Side-chain preferences of a minibinder against a cupin type-2 domain-containing protein

The binder covers a surface of the cupin type-2 domain-containing protein where strands meet their connecting loops. Tyrosine, valine and isoleucine side chains form a largely nonpolar patch, bordered by several arginines, a lysine and a few acidic residues. The 70-residue minibinder lays two helices across this surface.

The target sequence is MKIVNKPWGKEIWIAYTKKYLGKLLIIKKGHRLSRQYHRIKDETLYCDTGKFIMEIGRKTITVKPGDSIRVKPNTIHRMWAKFSDVRIIETSTSHPNDRVRIEDDYKRR

The starting binder sequence is GAAGDGEDDEEEIANMEDFLEDMQEYLPKMKRRLRNAKSPEAARGLRRRLRRARENMREVRREYEEAKRQ

The two are predicted to dock like this:
């Protein structure tokens, strides 16, 4: 199991193959992830605990426990743990290095 | 793919169109951040992101035009 520390919390990679990925995203309250898109990666985000604001395409929605949101390739999105710590389950196709960050509160590559 | 032909194509075409339109709004912001970068490393990273974004827009526009011709 691979753990990747982030300025906003961490990712836990629970499954990773050439075809698919499974991750837990642990996001601390108050943190806003980068605005970004993926060229190829197709993913679904399931909110397990907490709730968060999601900007996706031209919509802004509140994602609550039990909600599931698909993020298609070439979809600009941003997550914000405005209200609480958040645990999210991510399942996706496996495409490393296809993310482009458009805006980022943290000085990262 | 073969599954979901037609309906998936229309959704994908709309999504590509939204992406291209949204990027027109974000490109100027990315350029401003590059112009205001405070270090060589920050500038290099932002320049890489901007180059990649422009390349991706060209790729998506090509895919969009091809999908519309069908």
């Amino acid at each position: 199991m691979k753990i990747v520390n982030k300025p906003w919390g961490k990712e836990i990679w629970i499954a990773y193959t050439k075809k698919y990925l499974g991750k837990l995203l642990i996001i601390k309250k108050g943190h806003r992830l980068s605005r970004q898109y993926h060229r190829i990666k197709d993913e679904t985000l399931y909110c397990d605990t907490g709730k968060f604001i999601m900007e996706i395409g031209r919509k802004t929605i509140t994602v609550k426990p039990g909600d599931s949101i698909r993020v298609k390739p070439n979809t600009i999105h941003r997550m914000w743990a405005k209200f609480s710590d958040v645990r999210i389950i991510e399942t996706s196709t496996s495409h490393p290095n296809d993310r482009v960050r458009i805006e980022d509160d943290y000085k990262r590559r | 793919g073969a599954a979901g032909d037609g309906e998936d194509d229309e959704e994908e075409i709309a999504n590509m169109e939204d992406f291209l339109e949204d990027m027109q709004e974000y490109l100027p912001k990315m350029k401003r951040r590059l112009r205001n970068a405070k270090s060589p490393e920050a500038a290099r990273g932002l320049r890489r992101r901007l180059r990649r974004a422009r390349e991706n827009m060209r790729e998506v526009r090509r895919e969009y035009e091809e999908a519309k011709r069908q």

All structures here are models, and every gain, loss or lack of change is calculated rather than measured. Each variant is made from, and compared with, the best design so far, called the template.

The first variant changes Asp5 to Gln and Asp22 to Glu in the binder's first helix, and predicted affinity is higher. Position 5 has no lasting contact in either form, making position 22 the likelier cause. Asp22 forms a salt bridge with target Arg58, whereas the longer glutamate lies against target Gly57 and Arg58, and binder Glu25 takes up the charge pairing. Both edits enter the template.

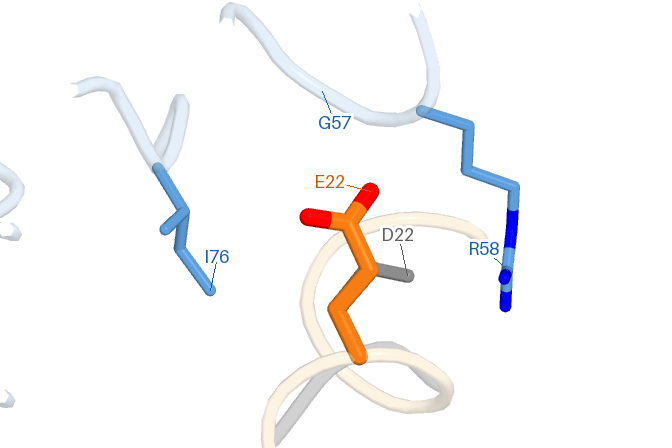
Asp22 to Glu beside target Gly57, Arg58 and Ile76, with the old side chain gray, the new one orange and target residues blue. Each close-up shows one of several predicted models, with close polar atoms joined by dashes; some don't hold up in repeat predictions, and the text doesn't count them.

Changing Arg52 to Gln and Glu55 to Arg in the second helix is expected to hurt. Arg52 hydrogen bonds to the backbone of target Asn97 and Arg99 and rests on Val100; glutamine keeps only the Val100 contact. Position 55 stays clear of the target, although an arginine there may be unwelcome near so basic a surface.

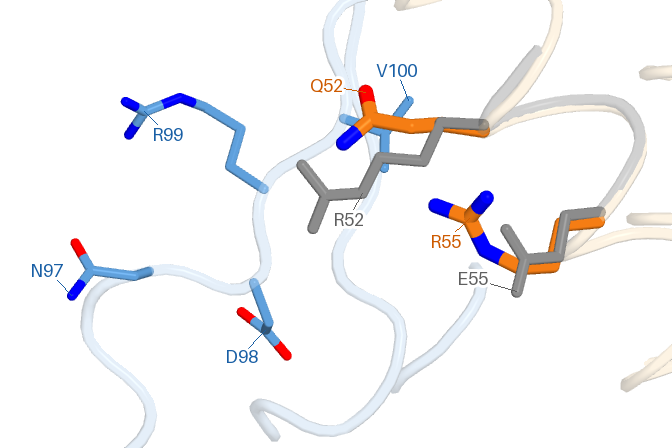
Arg52 to Gln and Glu55 to Arg, with target Asn97 through Val100.

With Asn15 to Thr in the first helix and Val60 to Gly in the second, the design is expected to be a weaker binder. Threonine touches target Asn74 but lacks the asparagine's hydrogen bond to the Pro73 backbone, and binder Met23 leaves target Tyr37. Val60 only grazes the target, so any cost of glycine may lie in a less stable helix.

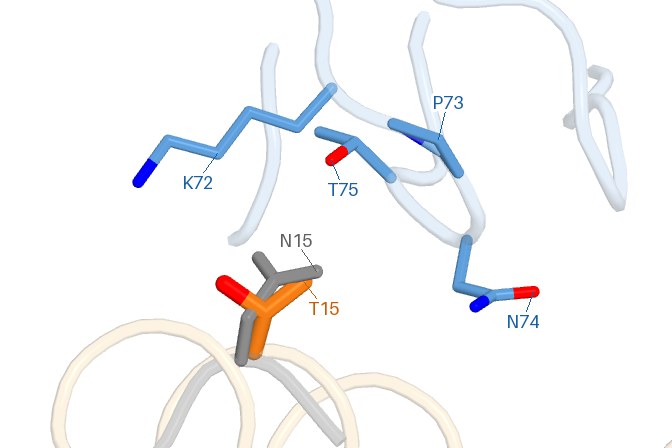
Asn15 to Thr beside target Lys72 through Thr75.

Predicted affinity is lower for Glu11 to Asp combined with Glu25 to Gln, both in the first helix. The shorter acid at position 11 still pairs with target Lys72, but neutral Gln25 gives up the salt bridge to target Arg58. Binder Glu22 also loses its contact with that arginine, and a new bridge from binder Asp18 apparently does not compensate.

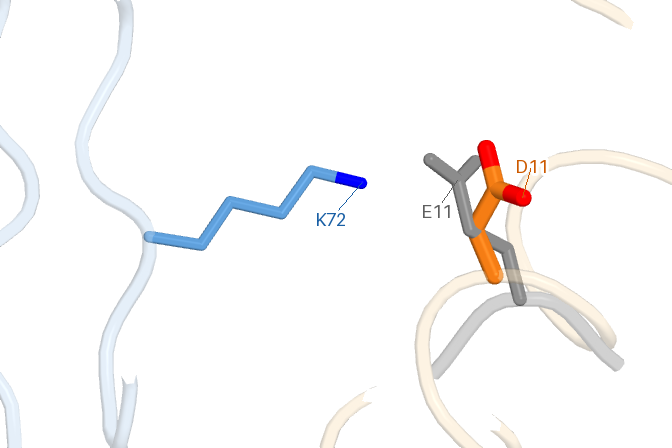
Glu11 to Asp near target Lys72.

Arg52 to Tyr and Glu63 to Trp, in the second helix, are predicted to diminish binding greatly. They remove the arginine that bonds to the target backbone and a glutamate that pairs with target Arg39. The variant cannot be placed reliably on the target, so what the aromatic rings would touch is unknown.

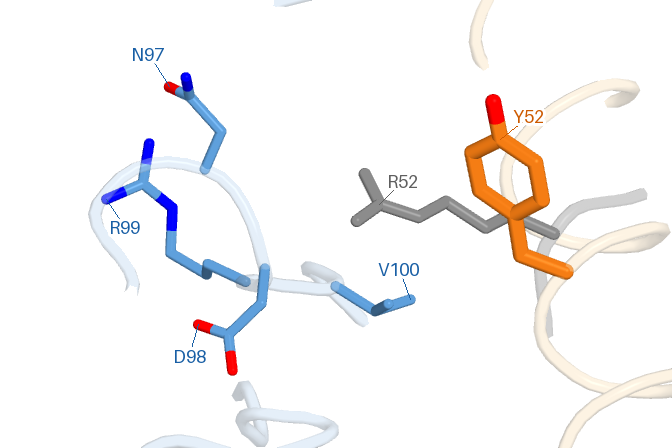
Arg52 to Tyr, shown with target Asn97 through Val100.

Editing Arg33 to Lys in the first helix and Ala42 to Ser in the second leaves predicted affinity about the same. Arg33 hydrogen bonds to the backbone of target Ile102 and lies against Glu103, while lysine merely brushes Glu103 and Asp104. Position 42 makes no steady contact. The arginine's contacts thus seem dispensable, and the template is unchanged.

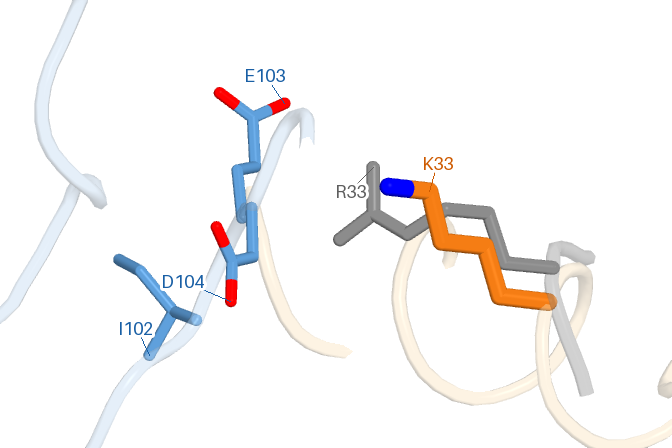
Arg33 to Lys beside target Ile102, Glu103 and Asp104.

Glu22 to Leu in the first helix, together with Asn56 to Asp in the second, is predicted to boost binding. Leucine retains the contacts with target Gly57 and Arg58 and adds Ile76, extending the nonpolar interface. Aspartate keeps the asparagine's hydrogen bond to target Tyr37 and, with nearly the same shape, adds a salt bridge to Arg39. Either could account for the gain, and both are carried forward.

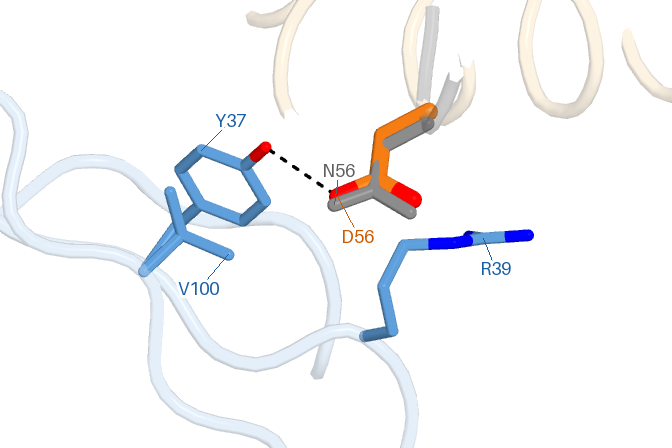
Asn56 to Asp among target Tyr37, Arg39 and Val100.

On this new template, Arg52 to Tyr with neighbouring Ala53 to Leu is expected to hurt. Arg52 now has target Val100 as its only steady partner. Tyrosine adds target Arg39, and leucine presses on target Tyr37, which alanine scarcely reaches, while binder Arg33 loses target Glu103. The extra bulk may disturb the seating of the helices.

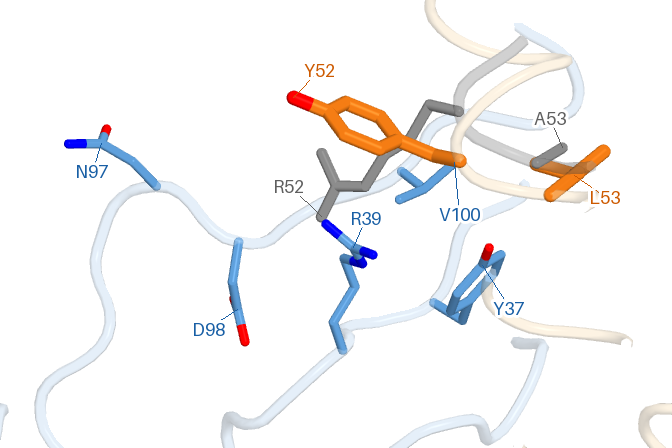
Arg52 to Tyr and Ala53 to Leu near target Tyr37, Arg39 and Val100.

The variant carrying Glu11 to Gln and Arg52 to Asn has lower predicted affinity. Removing the charge at position 11 breaks the salt bridge to target Lys72. Asn52 lies against target Val100 and Arg39, and that arginine trades its bridges with binder Glu59 and Glu63 for one with Glu55. Poorer charge pairing at either site may be responsible.

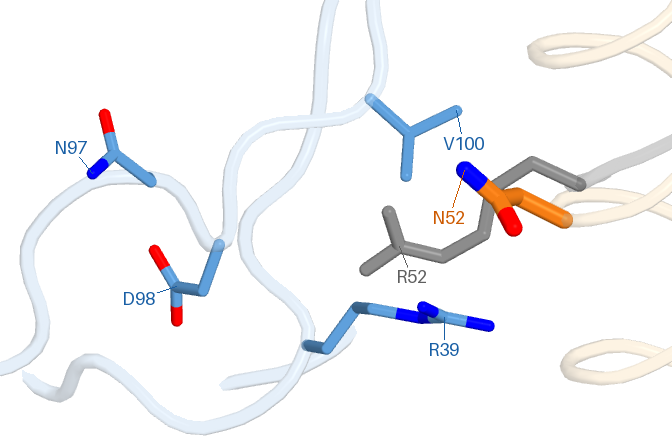
Arg52 to Asn with target Arg39, Asn97, Asp98 and Val100.

Arg49 to Lys and Arg52 to Val, a turn apart on the second helix, are expected to give a weaker binder. Arg49 hydrogen bonds to the backbone of target Arg108 and Arg109, despite lying near the like charge of Arg101; lysine merely rests on Arg109. Valine contacts target Arg39 in place of Val100, and binder Glu59 loses its salt bridge. This variant alone cannot separate these effects.

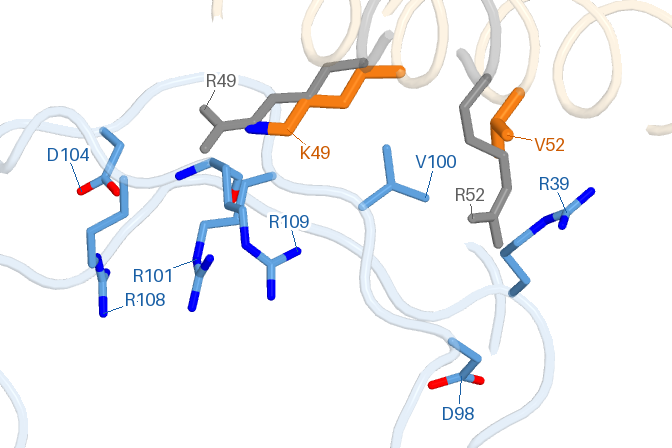
Arg49 to Lys and Arg52 to Val near target Arg39, Val100, Arg101, Arg108 and Arg109.

Pairing Met30 to Asn in the first helix with Arg52 to Leu is predicted to diminish binding. Methionine covers target Ile102, which the shorter, polar asparagine hardly reaches. Leucine preserves the contact with target Val100, but binder Asn15 and Arg49 lose hydrogen bonds to the backbone of target Pro73 and Arg109, respectively. Uncovering Ile102 plausibly contributes.

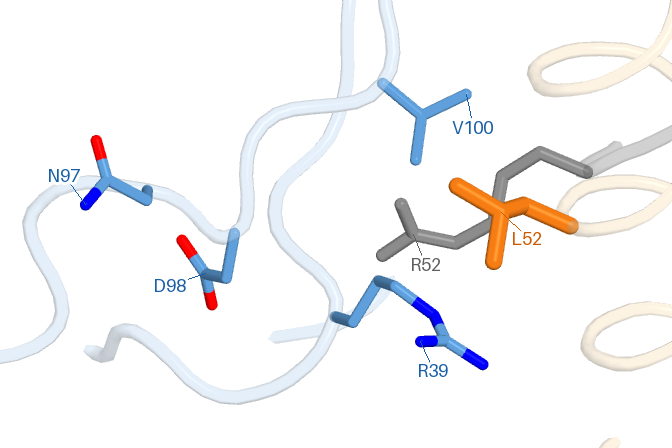
Arg52 to Leu beside target Arg39, Asn97, Asp98 and Val100.

Predicted affinity is far lower after Asn15 to Phe and Asp56 to Asn. Phenylalanine leans on target Lys72, but its ring cannot replace the hydrogen bonds to Pro73 and Thr75. Asn56 still bonds to target Tyr37 while forfeiting the salt bridge to Arg39. Each helix loses a polar anchor, which may explain the size of the drop.

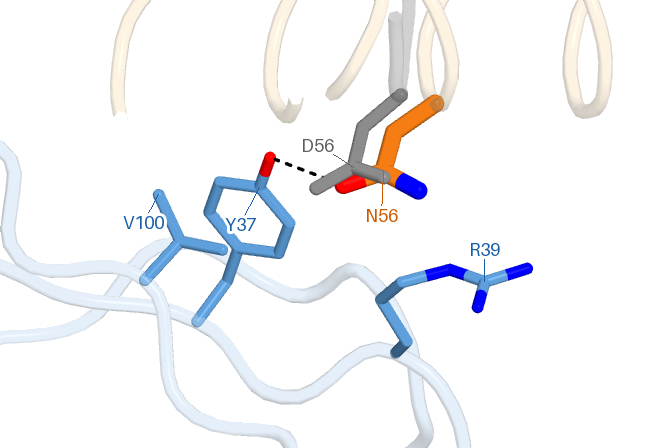
Asp56 to Asn with target Tyr37, Arg39 and Val100.

Met23 to Asp in the first helix and Glu59 to Gln in the second are expected to hurt severely. Met23 sits among target Tyr37, Ile76 and Ile102, and aspartate holds none of them. Gln59 keeps a hydrogen bond to target Arg39 in place of a salt bridge. The greater cost probably comes from putting a short, charged side chain at the nonpolar centre.

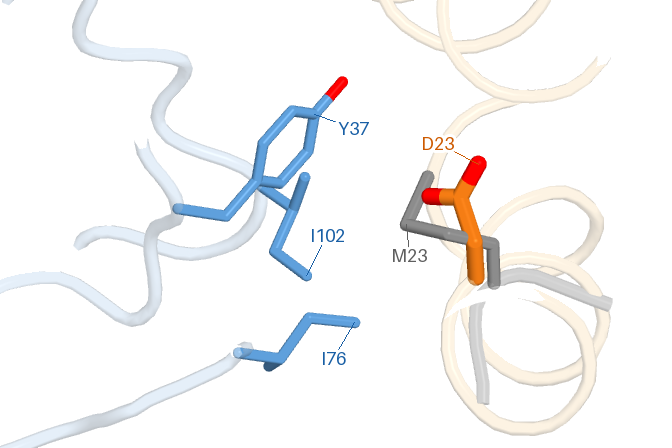
Met23 to Asp opposite target Tyr37, Ile76 and Ile102.

A weaker binder is expected from Arg48 to Tyr and Glu63 to Pro, both in the second helix. Tyrosine removes a positive charge near target Arg109 but finds no contact of its own. Proline abolishes a salt bridge to target Arg39 and may also distort the helix, while binder Arg52 now approaches the like charge of Arg39.

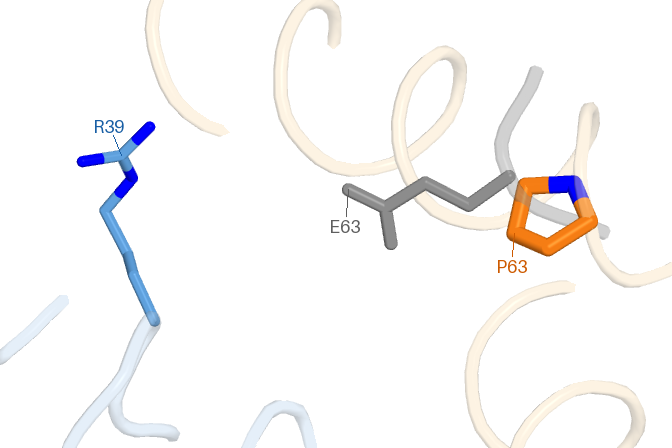
Glu63 to Pro near target Arg39.

Combining Glu11 to Asp with Phe19 to Val in the first helix gives much lower predicted affinity. Asp11 keeps the bridge to target Lys72, and valine touches the same target residues as phenylalanine: Tyr37, Asn74 and Ile76. However, the binder shifts, and its Asn15, Glu21 and Leu22 lose contacts with target Pro73, Arg58 and Gly57, respectively. The smaller valine may reach its partners only by displacing the helix, though the shorter acid could share the blame.

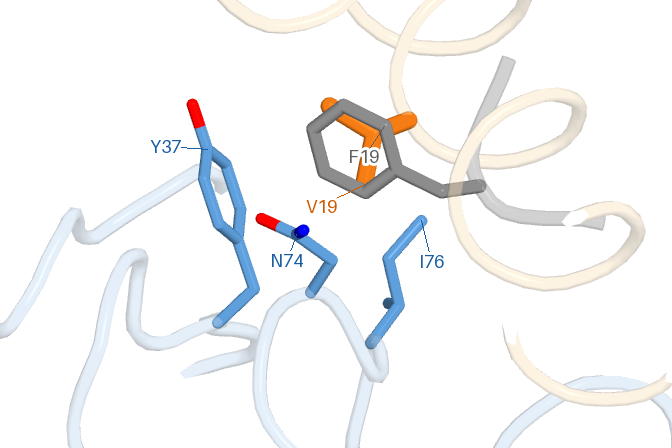
Phe19 to Val among target Tyr37, Asn74 and Ile76.

Glu11 to Ile and Asp56 to Ser are together predicted to diminish binding. Isoleucine only skims target Lys72, and serine preserves the hydrogen bond to target Tyr37 but lets go of Arg39. Both salt bridges disappear, again suggesting that negative charge is useful at one or both positions.

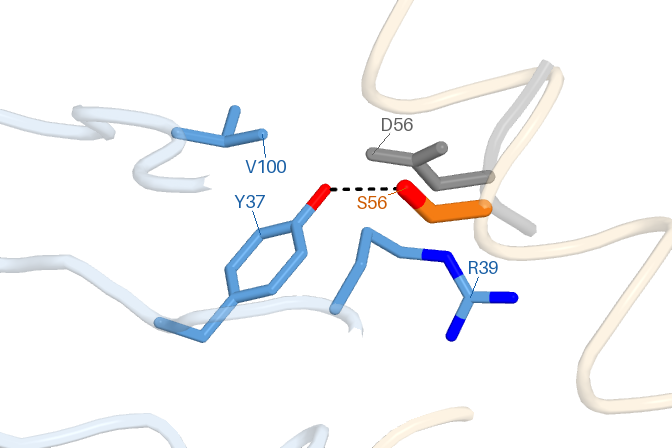
Asp56 to Ser beside target Tyr37, Arg39 and Val100.

With Leu22 to Asp and Arg52 to Met, the design is expected to be a much weaker binder. Aspartate regains the original salt bridge to target Arg58 and touches Ile76, but leaves Gly57. Methionine lies against target Arg39 and Val100. A charge beside nonpolar Ile76 may cost more than the bridge returns, and losing Arg52 may add to the penalty.

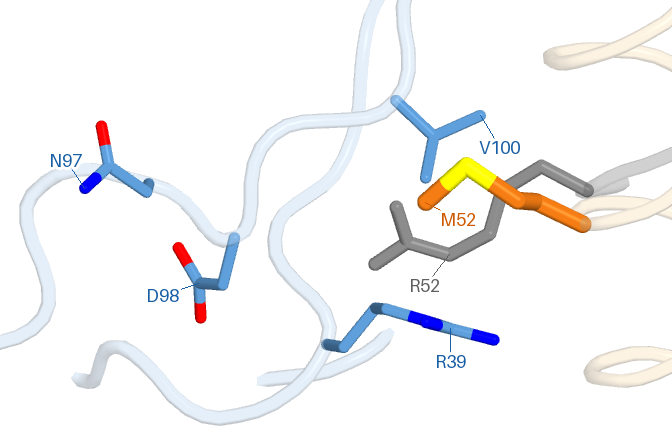
Arg52 to Met near target Arg39, Asn97, Asp98 and Val100.

Met30 to Leu with Arg49 to Ile is expected to be roughly neutral, and neither edit is kept. Leucine covers target Ile102 as methionine does. Isoleucine gives up the backbone hydrogen bonds to target Arg108 and Arg109 but also removes the like charge beside Arg101, so the effects may cancel. This tolerance hints that Val52 contributes to the earlier decline seen alongside Lys49.

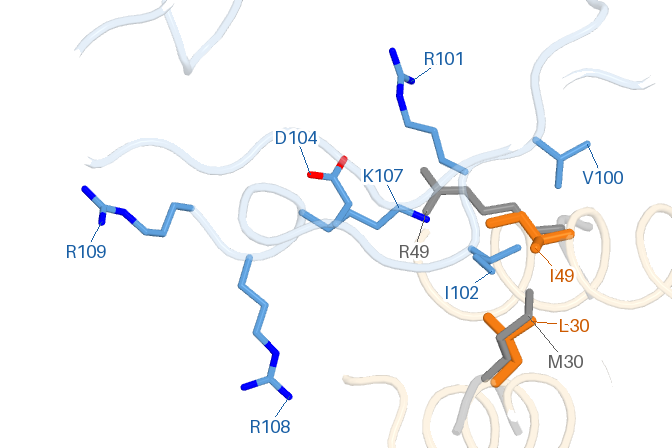
Arg49 to Ile and Met30 to Leu with target Val100, Arg101, Ile102, Arg108 and Arg109.

Predicted affinity is essentially unchanged by Leu22 to Ile and Arg48 to Leu, and the template stays as it is. Isoleucine meets target Gly57, Arg58 and Ile76 just as leucine does, so either branched shape seems to fit. Leu48 removes the like charge near target Arg109 without making a contact or bringing an evident benefit.

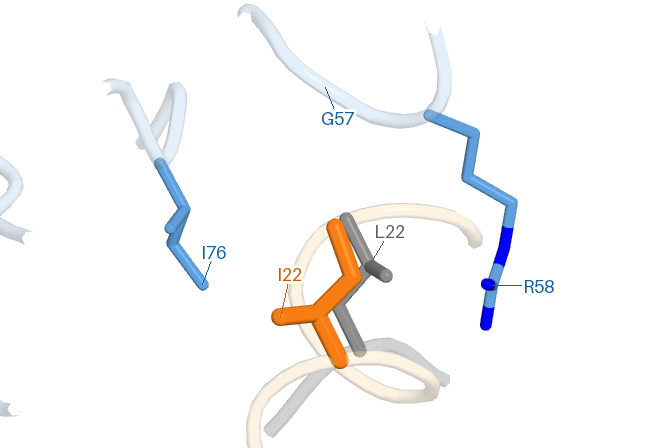
Leu22 to Ile beside target Gly57, Arg58 and Ile76.

The best design overall carries Asp5 to Gln, Asp22 to Leu (by way of Glu) and Asn56 to Asp. Its interface is modelled with confidence, and its predicted affinity is higher than that of the starting binder.

Its sequence is GAAGQGEDDEEEIANMEDFLELMQEYLPKMKRRLRNAKSPEAARGLRRRLRRAREDMREVRREYEEAKRQ

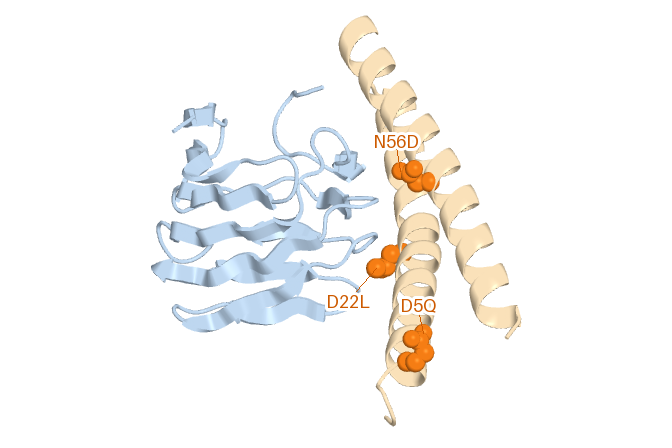
The final complex, with the target pale blue, the binder pale orange and side chains that differ from the start as orange spheres.

Because the edits come in pairs, preferences at single positions remain inferences. The predictions favor a nonpolar face on the binder's first helix, laid over target Tyr37, Ile76 and Ile102. It comprises a large aromatic residue at position 19, leucine or isoleucine at 22, methionine at 23, and methionine or leucine at 30. Binder Tyr26 joins this face and hydrogen bonds to target Arg35, although no variant tests it.

Around that centre, the predictions favor acids facing the target's basic residues: binder Glu11 for Lys72, Glu21 and Glu25 for Arg58, and Asp56, Glu59 and Glu63 for Arg39. They also favor the hydrogen bonding of binder Asn15 and the retention of Arg52. Every variant replacing that arginine has lower predicted affinity, a pattern its contacts do not fully explain, whereas positions 33, 48 and 49 appear more tolerant. The models argue against small or polar residues in the nonpolar face, neutralizing the paired acids, adding bulk at positions 52 and 53, and placing glycine or proline in the second helix.